The starting design is a 72-residue, three-helix minibinder against a VVA0879 family protein from Streptomyces.

Target sequence: MNGEPRVLTQDELWAEARERFGQAPQDWAFQCPSCGDIATGHDIRQALLHHPRKAEGLSRDAEYTEVLGQECIGRVLGKTAGRGCQYAAFGFIHGPWQVAIPYRTKPMYCFPLAPAPAGEQGAGQ

Starting binder: NFFEEERKENERIRRELERQIRELRRRLRNDPEGRRAIEIAEHALERSSGYGFSLFMLLMINEIIERLRRQQ

This is the structural model for those sequences.
């Protein structure tokens, strides 16, 4: 549903995520606007455990919070995994959602939150 | 170029967040829960590179800062 452009504050994004998925970001799901893959923070964390990469510019391994909402899980799993794609919402490539952050001059792009899991919000989306 | 402008913006943001964290640390020196929250924000900032903050890193740090400011 929410593949359309949106501009949100942090409070708005977090309220929607918390209402839809609960308090823990590992349970929050975003949907890739390119291929439609839906991945939670937990999914990303598991992908990184099996396909480690370095945090940009650092010697430490990347954590799921450095991927969630901005990179499709396929970027972690690789092109042959049969899931996800290579899409990312940074640089010149945009996500449909923008999050305003008070101390940035420009908003940050991200993926839309995925729809709520079936069964709690009903059908018919 | 685009990437160089993003790096400059990220460096400015880092300096501003460090300033705000230092201020809150001083104000909350006698508040154990507040100090624990600031330590989480400090850790997140230390783990970020100057090349770019991830969305969630900035959101987590900002959430902590705003929550602690509203408590005062």
């Amino acid at each position: 549903m929410n593949g359309e452009p949106r501009v949100l504050t942090q409070d708005e994004l977090w309220a929607e995520a918390r209402e839809r998925f609960g308090q823990a970001p590992q349970d929050w799901a975003f949907q890739c606007p390119s291929c439609g893959d839906i991945a939670t923070g937990h999914d990303i964390r598991q992908a990184l455990l099996h396909h480690p990469r370095k945090a940009e510019g650092l010697s430490r391994d990347a954590e799921y919070t450095e991927v969630l909402g901005q990179e499709c899980i396929g970027r972690v799993l690789g092109k042959t995994a049969g899931r996800g794609c290579q899409y990312a919402a940074f640089g010149f490539i945009h996500g449909p959602w923008q999050v305003a952050i008070p101390y940035r001059t420009k908003p940050m792009y991200c993926f839309p939150l995925a729809p709520a899991p079936a069964g709690e919000q009903g059908a018919g989306q | 170029n685009f990437f160089e402008e993003e790096r400059k913006e990220n460096e400015r943001i880092r300096r501003e967040l460090e300033r705000q964290i230092r201020e809150l640390r001083r104000r909350l020196r006698n508040d154990p829960e507040g100090r624990r929250a600031i330590e989480i924000a400090e850790h997140a900032l230390e783990r970020s590179s100057g090349y770019g903050f991830s969305l969630f890193m900035l959101l987590m740090i900002n959430e902590i800062i705003e929550r602690l400011r509203r408590q005062q």

Helix 1 runs along the target loop from Tyr103 to Lys106, and helix 2 meets the target loop from Glu56 to Glu63. Helix 3 sets binder Leu55, Phe56 and Leu59 against a largely hydrophobic surface.

All structures and outcomes here come from computer prediction, with nothing measured at the bench. Each candidate is built on and compared with the reference, the best design so far. Residues belong to the binder unless marked as the target's.

The first candidate, Phe2Tyr, alters a ring resting on target Gly91 and Phe92. The prediction is essentially unchanged, so Phe2 stays. Tyrosine still meets target Phe92, and its hydroxyl seems to add nothing.

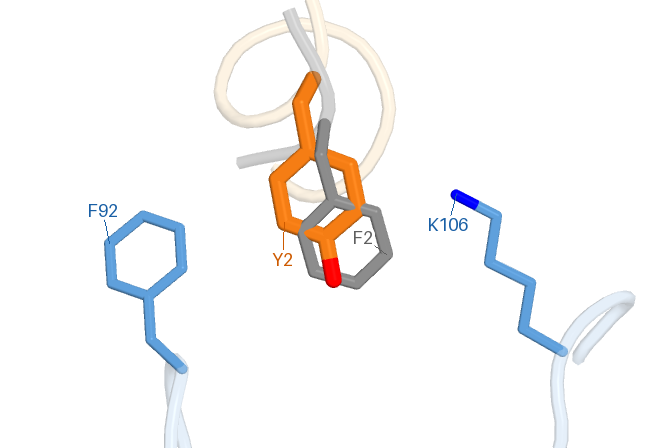
Phe2Tyr overlaid near target Phe92 and Lys106, with the old side chain gray, the new one orange and target residues blue. Each close-up shows one of several predicted models, with close polar atoms joined by dashes; some don't hold up in repeat predictions, and the text doesn't count them.

Glu6Lys + Phe53Tyr + Leu59Gln changes a salt bridge to target Arg104, a loop residue grazing target Met108, and a leucine against target Gln10, Trp14 and Ile101. The calculation disfavors it and finds no reliable pose. Charge reversal and lost hydrophobic packing are both plausible causes.

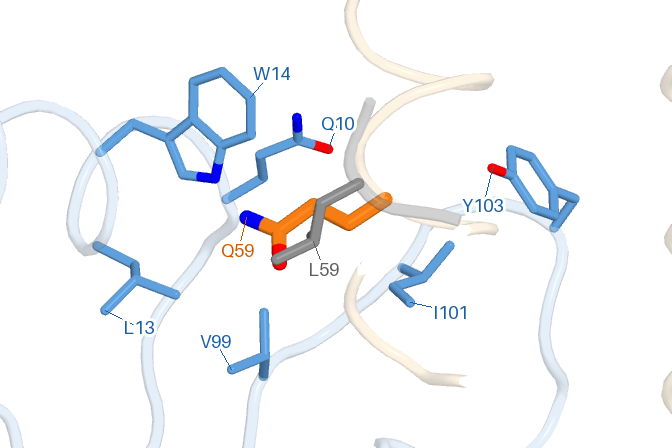
Leu59Gln laid onto the earlier pose, with target Gln10, Leu13, Trp14 and Ile101.

Phe56Met replaces the helix 3 ring lying among target Pro25, Trp28, Phe30, Thr65 and Leu68. Predicted binding is stronger, making this the reference. Methionine keeps all those neighbors except target Phe30, and Glu5 gains a salt bridge to target Lys106, though Leu59 and Glu63 lose some contacts. A flexible chain may fit this pocket more easily.

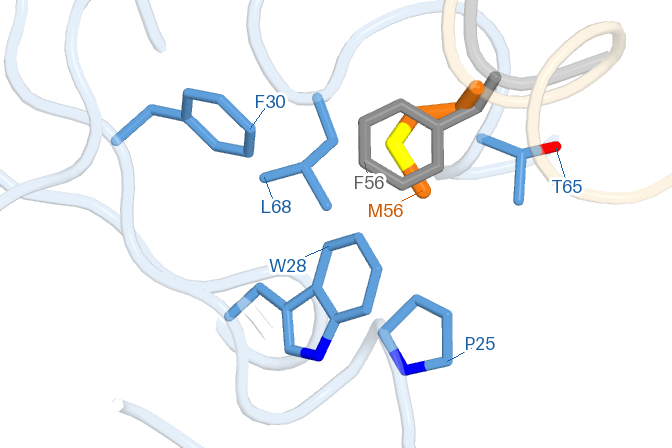
Phe56Met among target Pro25, Trp28, Phe30, Thr65 and Leu68.

Glu5Leu + Leu55Phe + Asn62Tyr involves that new bridge, the leucine against target Gln70, Val99, Met108 and Cys110, and a hydrogen bond to target Gln10. It comes out far behind in the prediction, with no dependable placement. Phenylalanine may crowd the leucine's site, but two polar contacts are also removed.

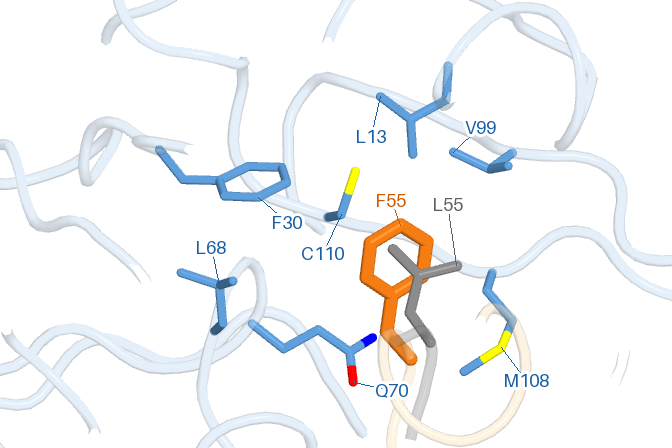
Leu55Phe with target Gln70, Val99, Met108 and Cys110.

In Asn10Asp + Glu63His, the original asparagine only brushes target Arg104, while the glutamate lies on target Trp14, near target Asp11. The calculation favors the pair, and both are kept. Asp10 forms a salt bridge with target Arg104, and His63 hydrogen-bonds to target Trp14. Adding an attraction and removing a repulsion could each help.

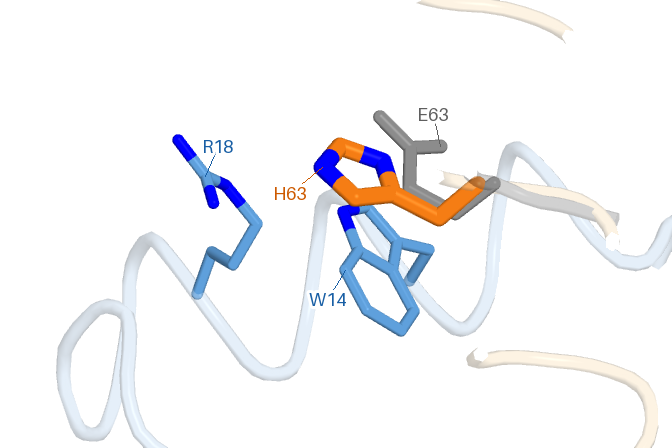
Glu63His beside target Trp14 and Arg18.

Leu59Pro acts on the helix 3 contact with target Gln10, Leu13 and Trp14. Predicted binding is far weaker, and the pose becomes uncertain. Proline lacks a backbone amide hydrogen and probably distorts this helix.

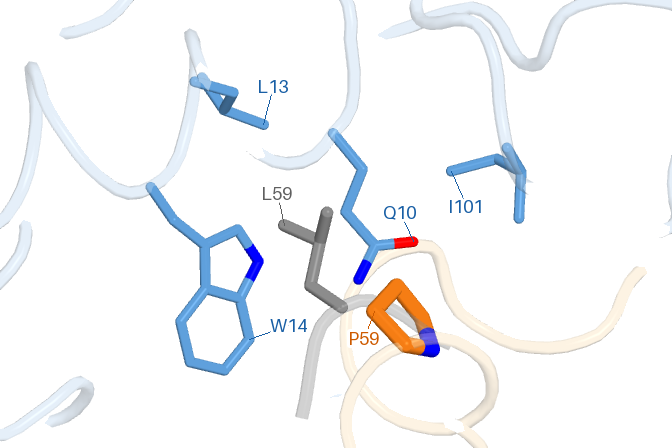
Leu59Pro with target Gln10, Leu13, Trp14 and Ile101.

Phe2Leu + Glu6Arg + Tyr51Arg replaces the ring on target Gly91 and Phe92, an acid paired with target Arg104, and a ring on target Glu56. This candidate falls behind in the prediction. Arg51 bridges to target Glu56, but Leu2 and Arg6 find no steady partner, which likely outweighs that gain.

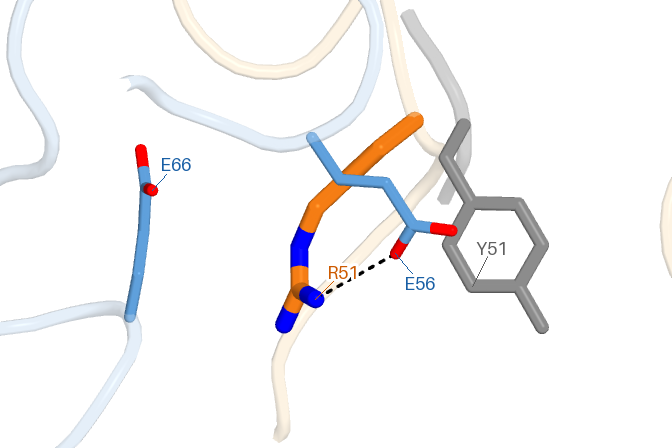
Tyr51Arg near target Glu56 and Glu66.

Ser49Leu changes a helix 2 serine that just reaches target Leu58. The calculation rates it about level, so serine stays. Leucine makes no lasting contact, and the rearranged polar contacts nearby bring no apparent net benefit.

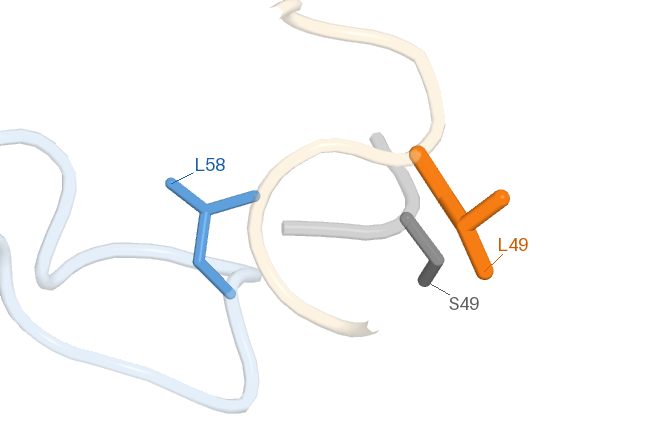
Ser49Leu near target Leu58.

Glu9Val + Asp10Tyr + Glu16Phe swaps three helix 1 acids: the first hydrogen-bonds to target Thr105 and Lys106, the second pairs with target Arg104, and the third lies on target Tyr103. It is heavily disfavored by the calculation. Phe16 keeps its neighbor, but positions 9 and 10 disengage, as do Phe2 and Glu6, suggesting that the polar network holds this end of the helix down.

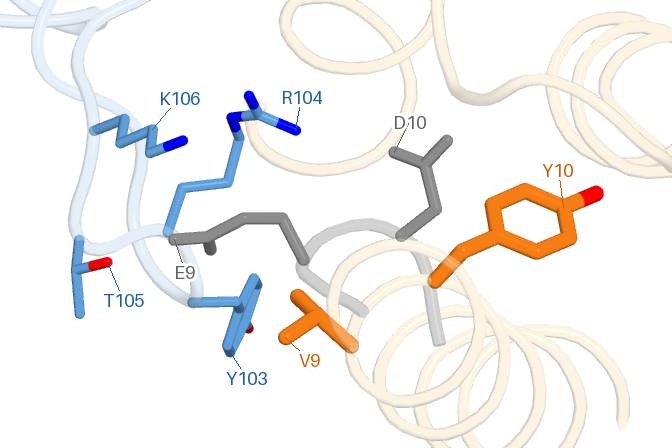
Glu9Val + Asp10Tyr along target Tyr103, Arg104, Thr105 and Lys106.

Glu6Asp + Ser49Leu + Met57Thr alters contacts with target Arg104, Leu58 and Thr65, respectively. Predicted binding hardly moves, and the reference stands. Asp6 switches to target Lys106, Leu49 has no steady partner, and Thr57 skims target Thr65. One salt bridge may simply compensate for the other.

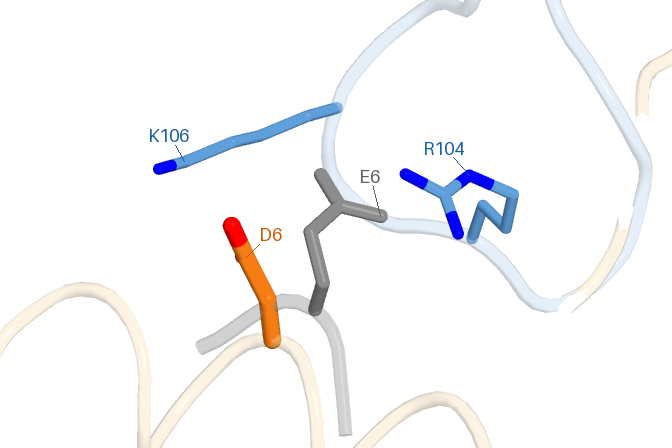
Glu6Asp with target Arg104 and Lys106.

Ile13Lys + Glu16Asp + Leu59Ile changes two residues on target Tyr103, with Ile13 also meeting target Arg104, plus the leucine on target Gln10, Leu13 and Trp14. The prediction puts it far behind, without a settled pose. Lysine beside an arginine could be responsible, as could a beta-branched side chain in helix 3.

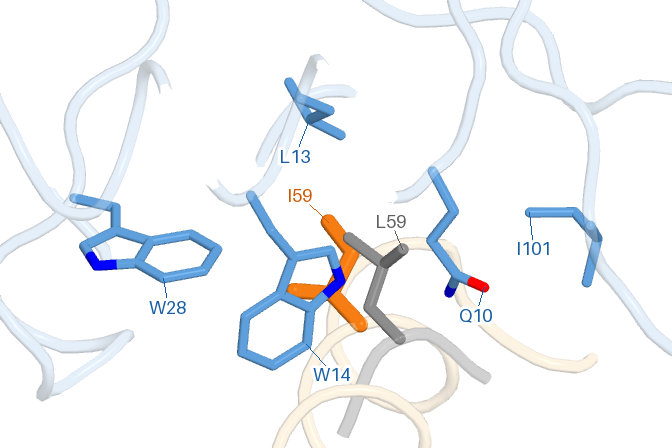
Leu59Ile with target Gln10, Leu13, Trp14, Trp28 and Ile101.

Glu16Leu + Arg47His + Ser54Arg affects packing on target Tyr103, an arginine engaging target Arg60 and Glu63, and a loop serine hydrogen-bonded to the backbone of target Thr65. Predicted binding is much weaker. No convincing pose emerges, perhaps because a salt bridge is lost or arginine cannot fit the serine's space.

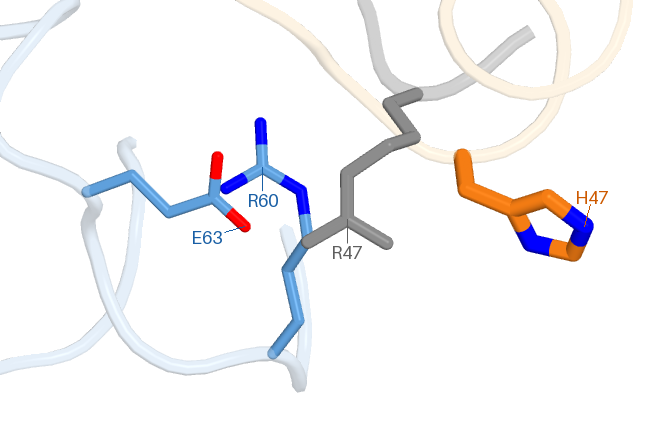
Arg47His laid onto the earlier pose, with target Arg60 and Glu63.

Glu6Ile + Glu9Phe + Glu16Arg exchanges acids facing the target stretch from Tyr103 to Lys106. The calculation strongly disfavors it and cannot place the binder with confidence. Stripping negative charge from opposite a basic loop is the likely problem.

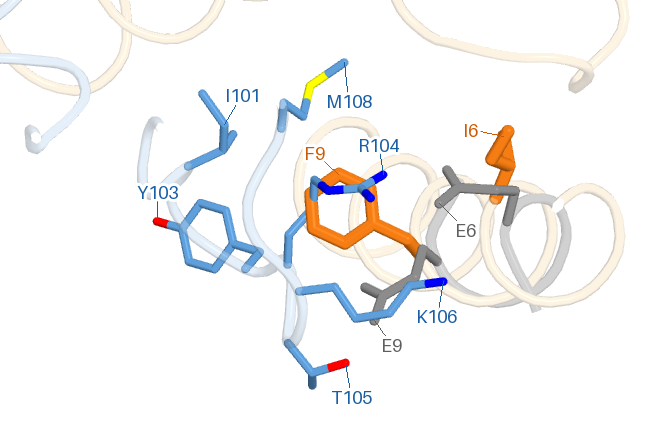
Glu6Ile + Glu9Phe laid onto the earlier pose, with target Tyr103, Arg104, Thr105 and Lys106.

Gly50Arg + Leu58Gln + Leu59Met starts from a glycine grazing target Glu56 and Leu58, a leucine on target Ile101 and Met108, and the leucine on target Gln10, Leu13 and Trp14. It comes out ahead in the prediction and becomes the reference. Arg50 lies against target Leu58, Gln58 retains its packing while hydrogen-bonding to target Arg104, and Met59 keeps the same neighbors. The added contacts may explain the gain, though no substitution is isolated.

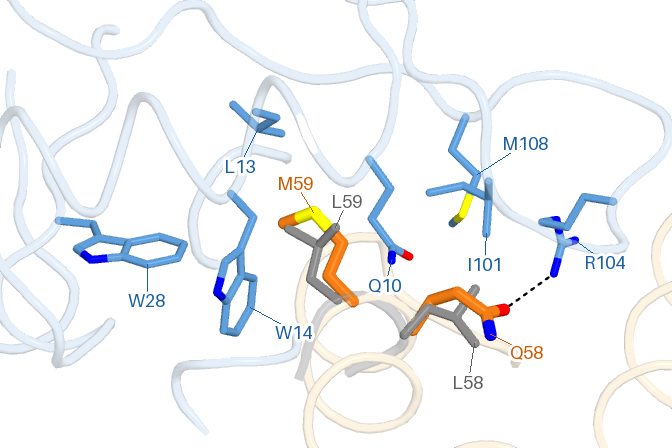
Leu58Gln + Leu59Met with target Gln10, Leu13, Trp14, Ile101, Arg104 and Met108.

Lys8Arg + Glu16Ile + Arg27Tyr covers three helix 1 positions with no steady target contact in the current reference. Predicted binding strengthens, and all three carry forward. Only Ile16 reaches the target, at its Tyr103, so hydrophobic packing on that ring is a reasonable but untested explanation.

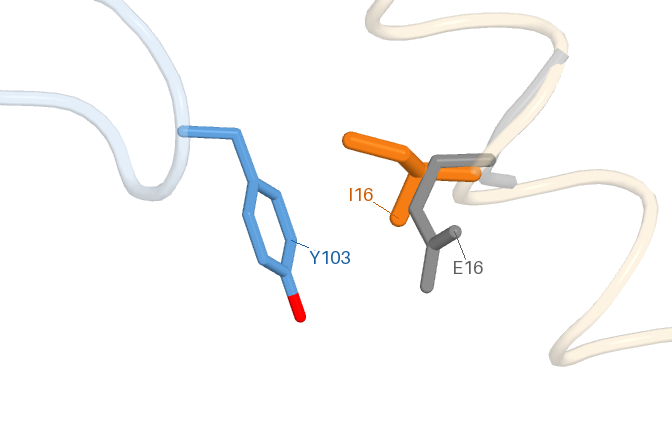
Glu16Ile beside target Tyr103.

Ile13Glu + Met56Trp replaces the isoleucine on target Tyr103 and Arg104 and the methionine now among target Trp28, Phe30, Thr65 and Leu68. The pair trails by a wide margin in the prediction. Glu13 bridges to target Arg104 but leaves target Tyr103. Trp56 occupies the pocket while Met60 loses target Trp14 and Thr65, hinting that the bulky ring displaces helix 3.

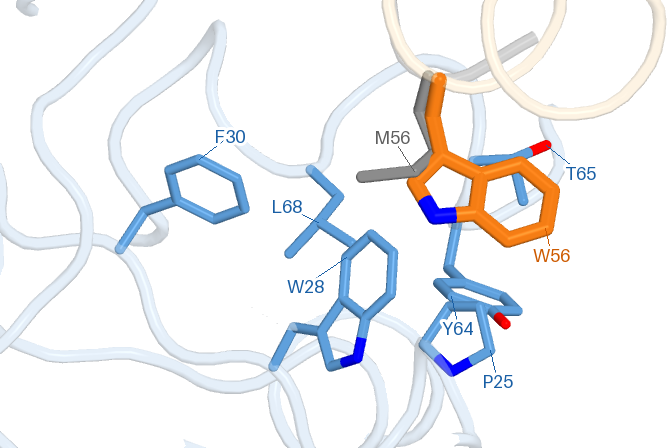
Met56Trp among target Pro25, Trp28, Phe30, Thr65 and Leu68.

Ala44Leu + Tyr51Lys + Met60Ile changes an alanine with no steady contact, a tyrosine now on target Leu58, and the methionine on target Trp14 and Thr65. The calculation favors it, and the substitutions are kept. Leu44 grazes target Glu63 and Thr65, Ile60 meets target Trp14 and Pro25, and Lys51 sits near the like-charged target Arg53. These contacts do not clearly explain the gain.

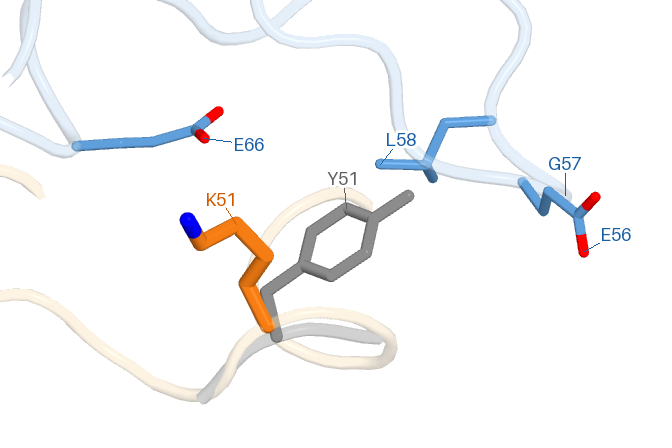
Tyr51Lys near target Glu56, Gly57, Leu58 and Glu66.

That candidate is the best overall, far ahead of the start in the prediction and with a confidently modelled interface. It carries Lys8Arg + Asn10Asp + Glu16Ile + Arg27Tyr + Ala44Leu + Gly50Arg + Tyr51Lys + Phe56Met + Leu58Gln + Leu59Met + Met60Ile + Glu63His.

Final binder: NFFEEERREDERIRRILERQIRELRRYLRNDPEGRRAIEIAEHLLERSSRKGFSLMMQMIINHIIERLRRQQ

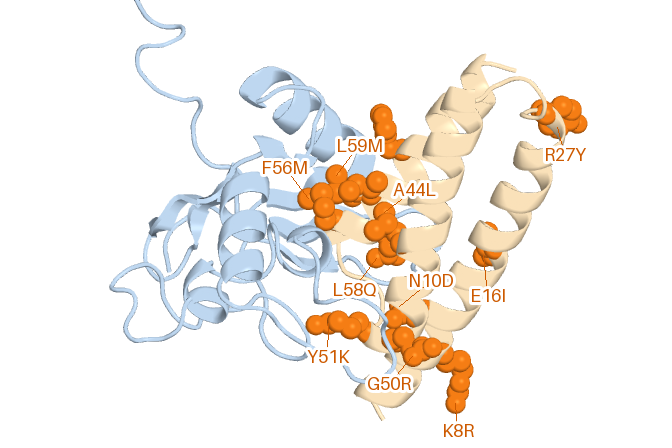
The final complex, with the target pale blue, the binder pale orange and side chains that differ from the start as orange spheres.

Against this target, the predictions favor acids at binder positions 5, 6, 9 and 10, facing target Arg104, Thr105 and Lys106, followed by aliphatic side chains at 13, 16 and 17 around target Tyr103. On helix 3 they favor moderately sized hydrophobic residues: leucine at 55, methionine at 56, leucine or methionine at 59, and isoleucine or methionine at 60. Polar residues complete the modelled interface, with His43, Arg47 and Ser54 along target Asp61 to Glu66, Gln58 at target Arg104, Asn62 at target Gln10 and His63 at target Trp14.

The clearest thing to avoid is proline at 59. The predictions also lean against removing or reversing the helix 1 acids at 6, 9 and 10, charge at 13, large rings at 55 or 56, and replacing Arg47 or Ser54, although most of that evidence comes from combined substitutions.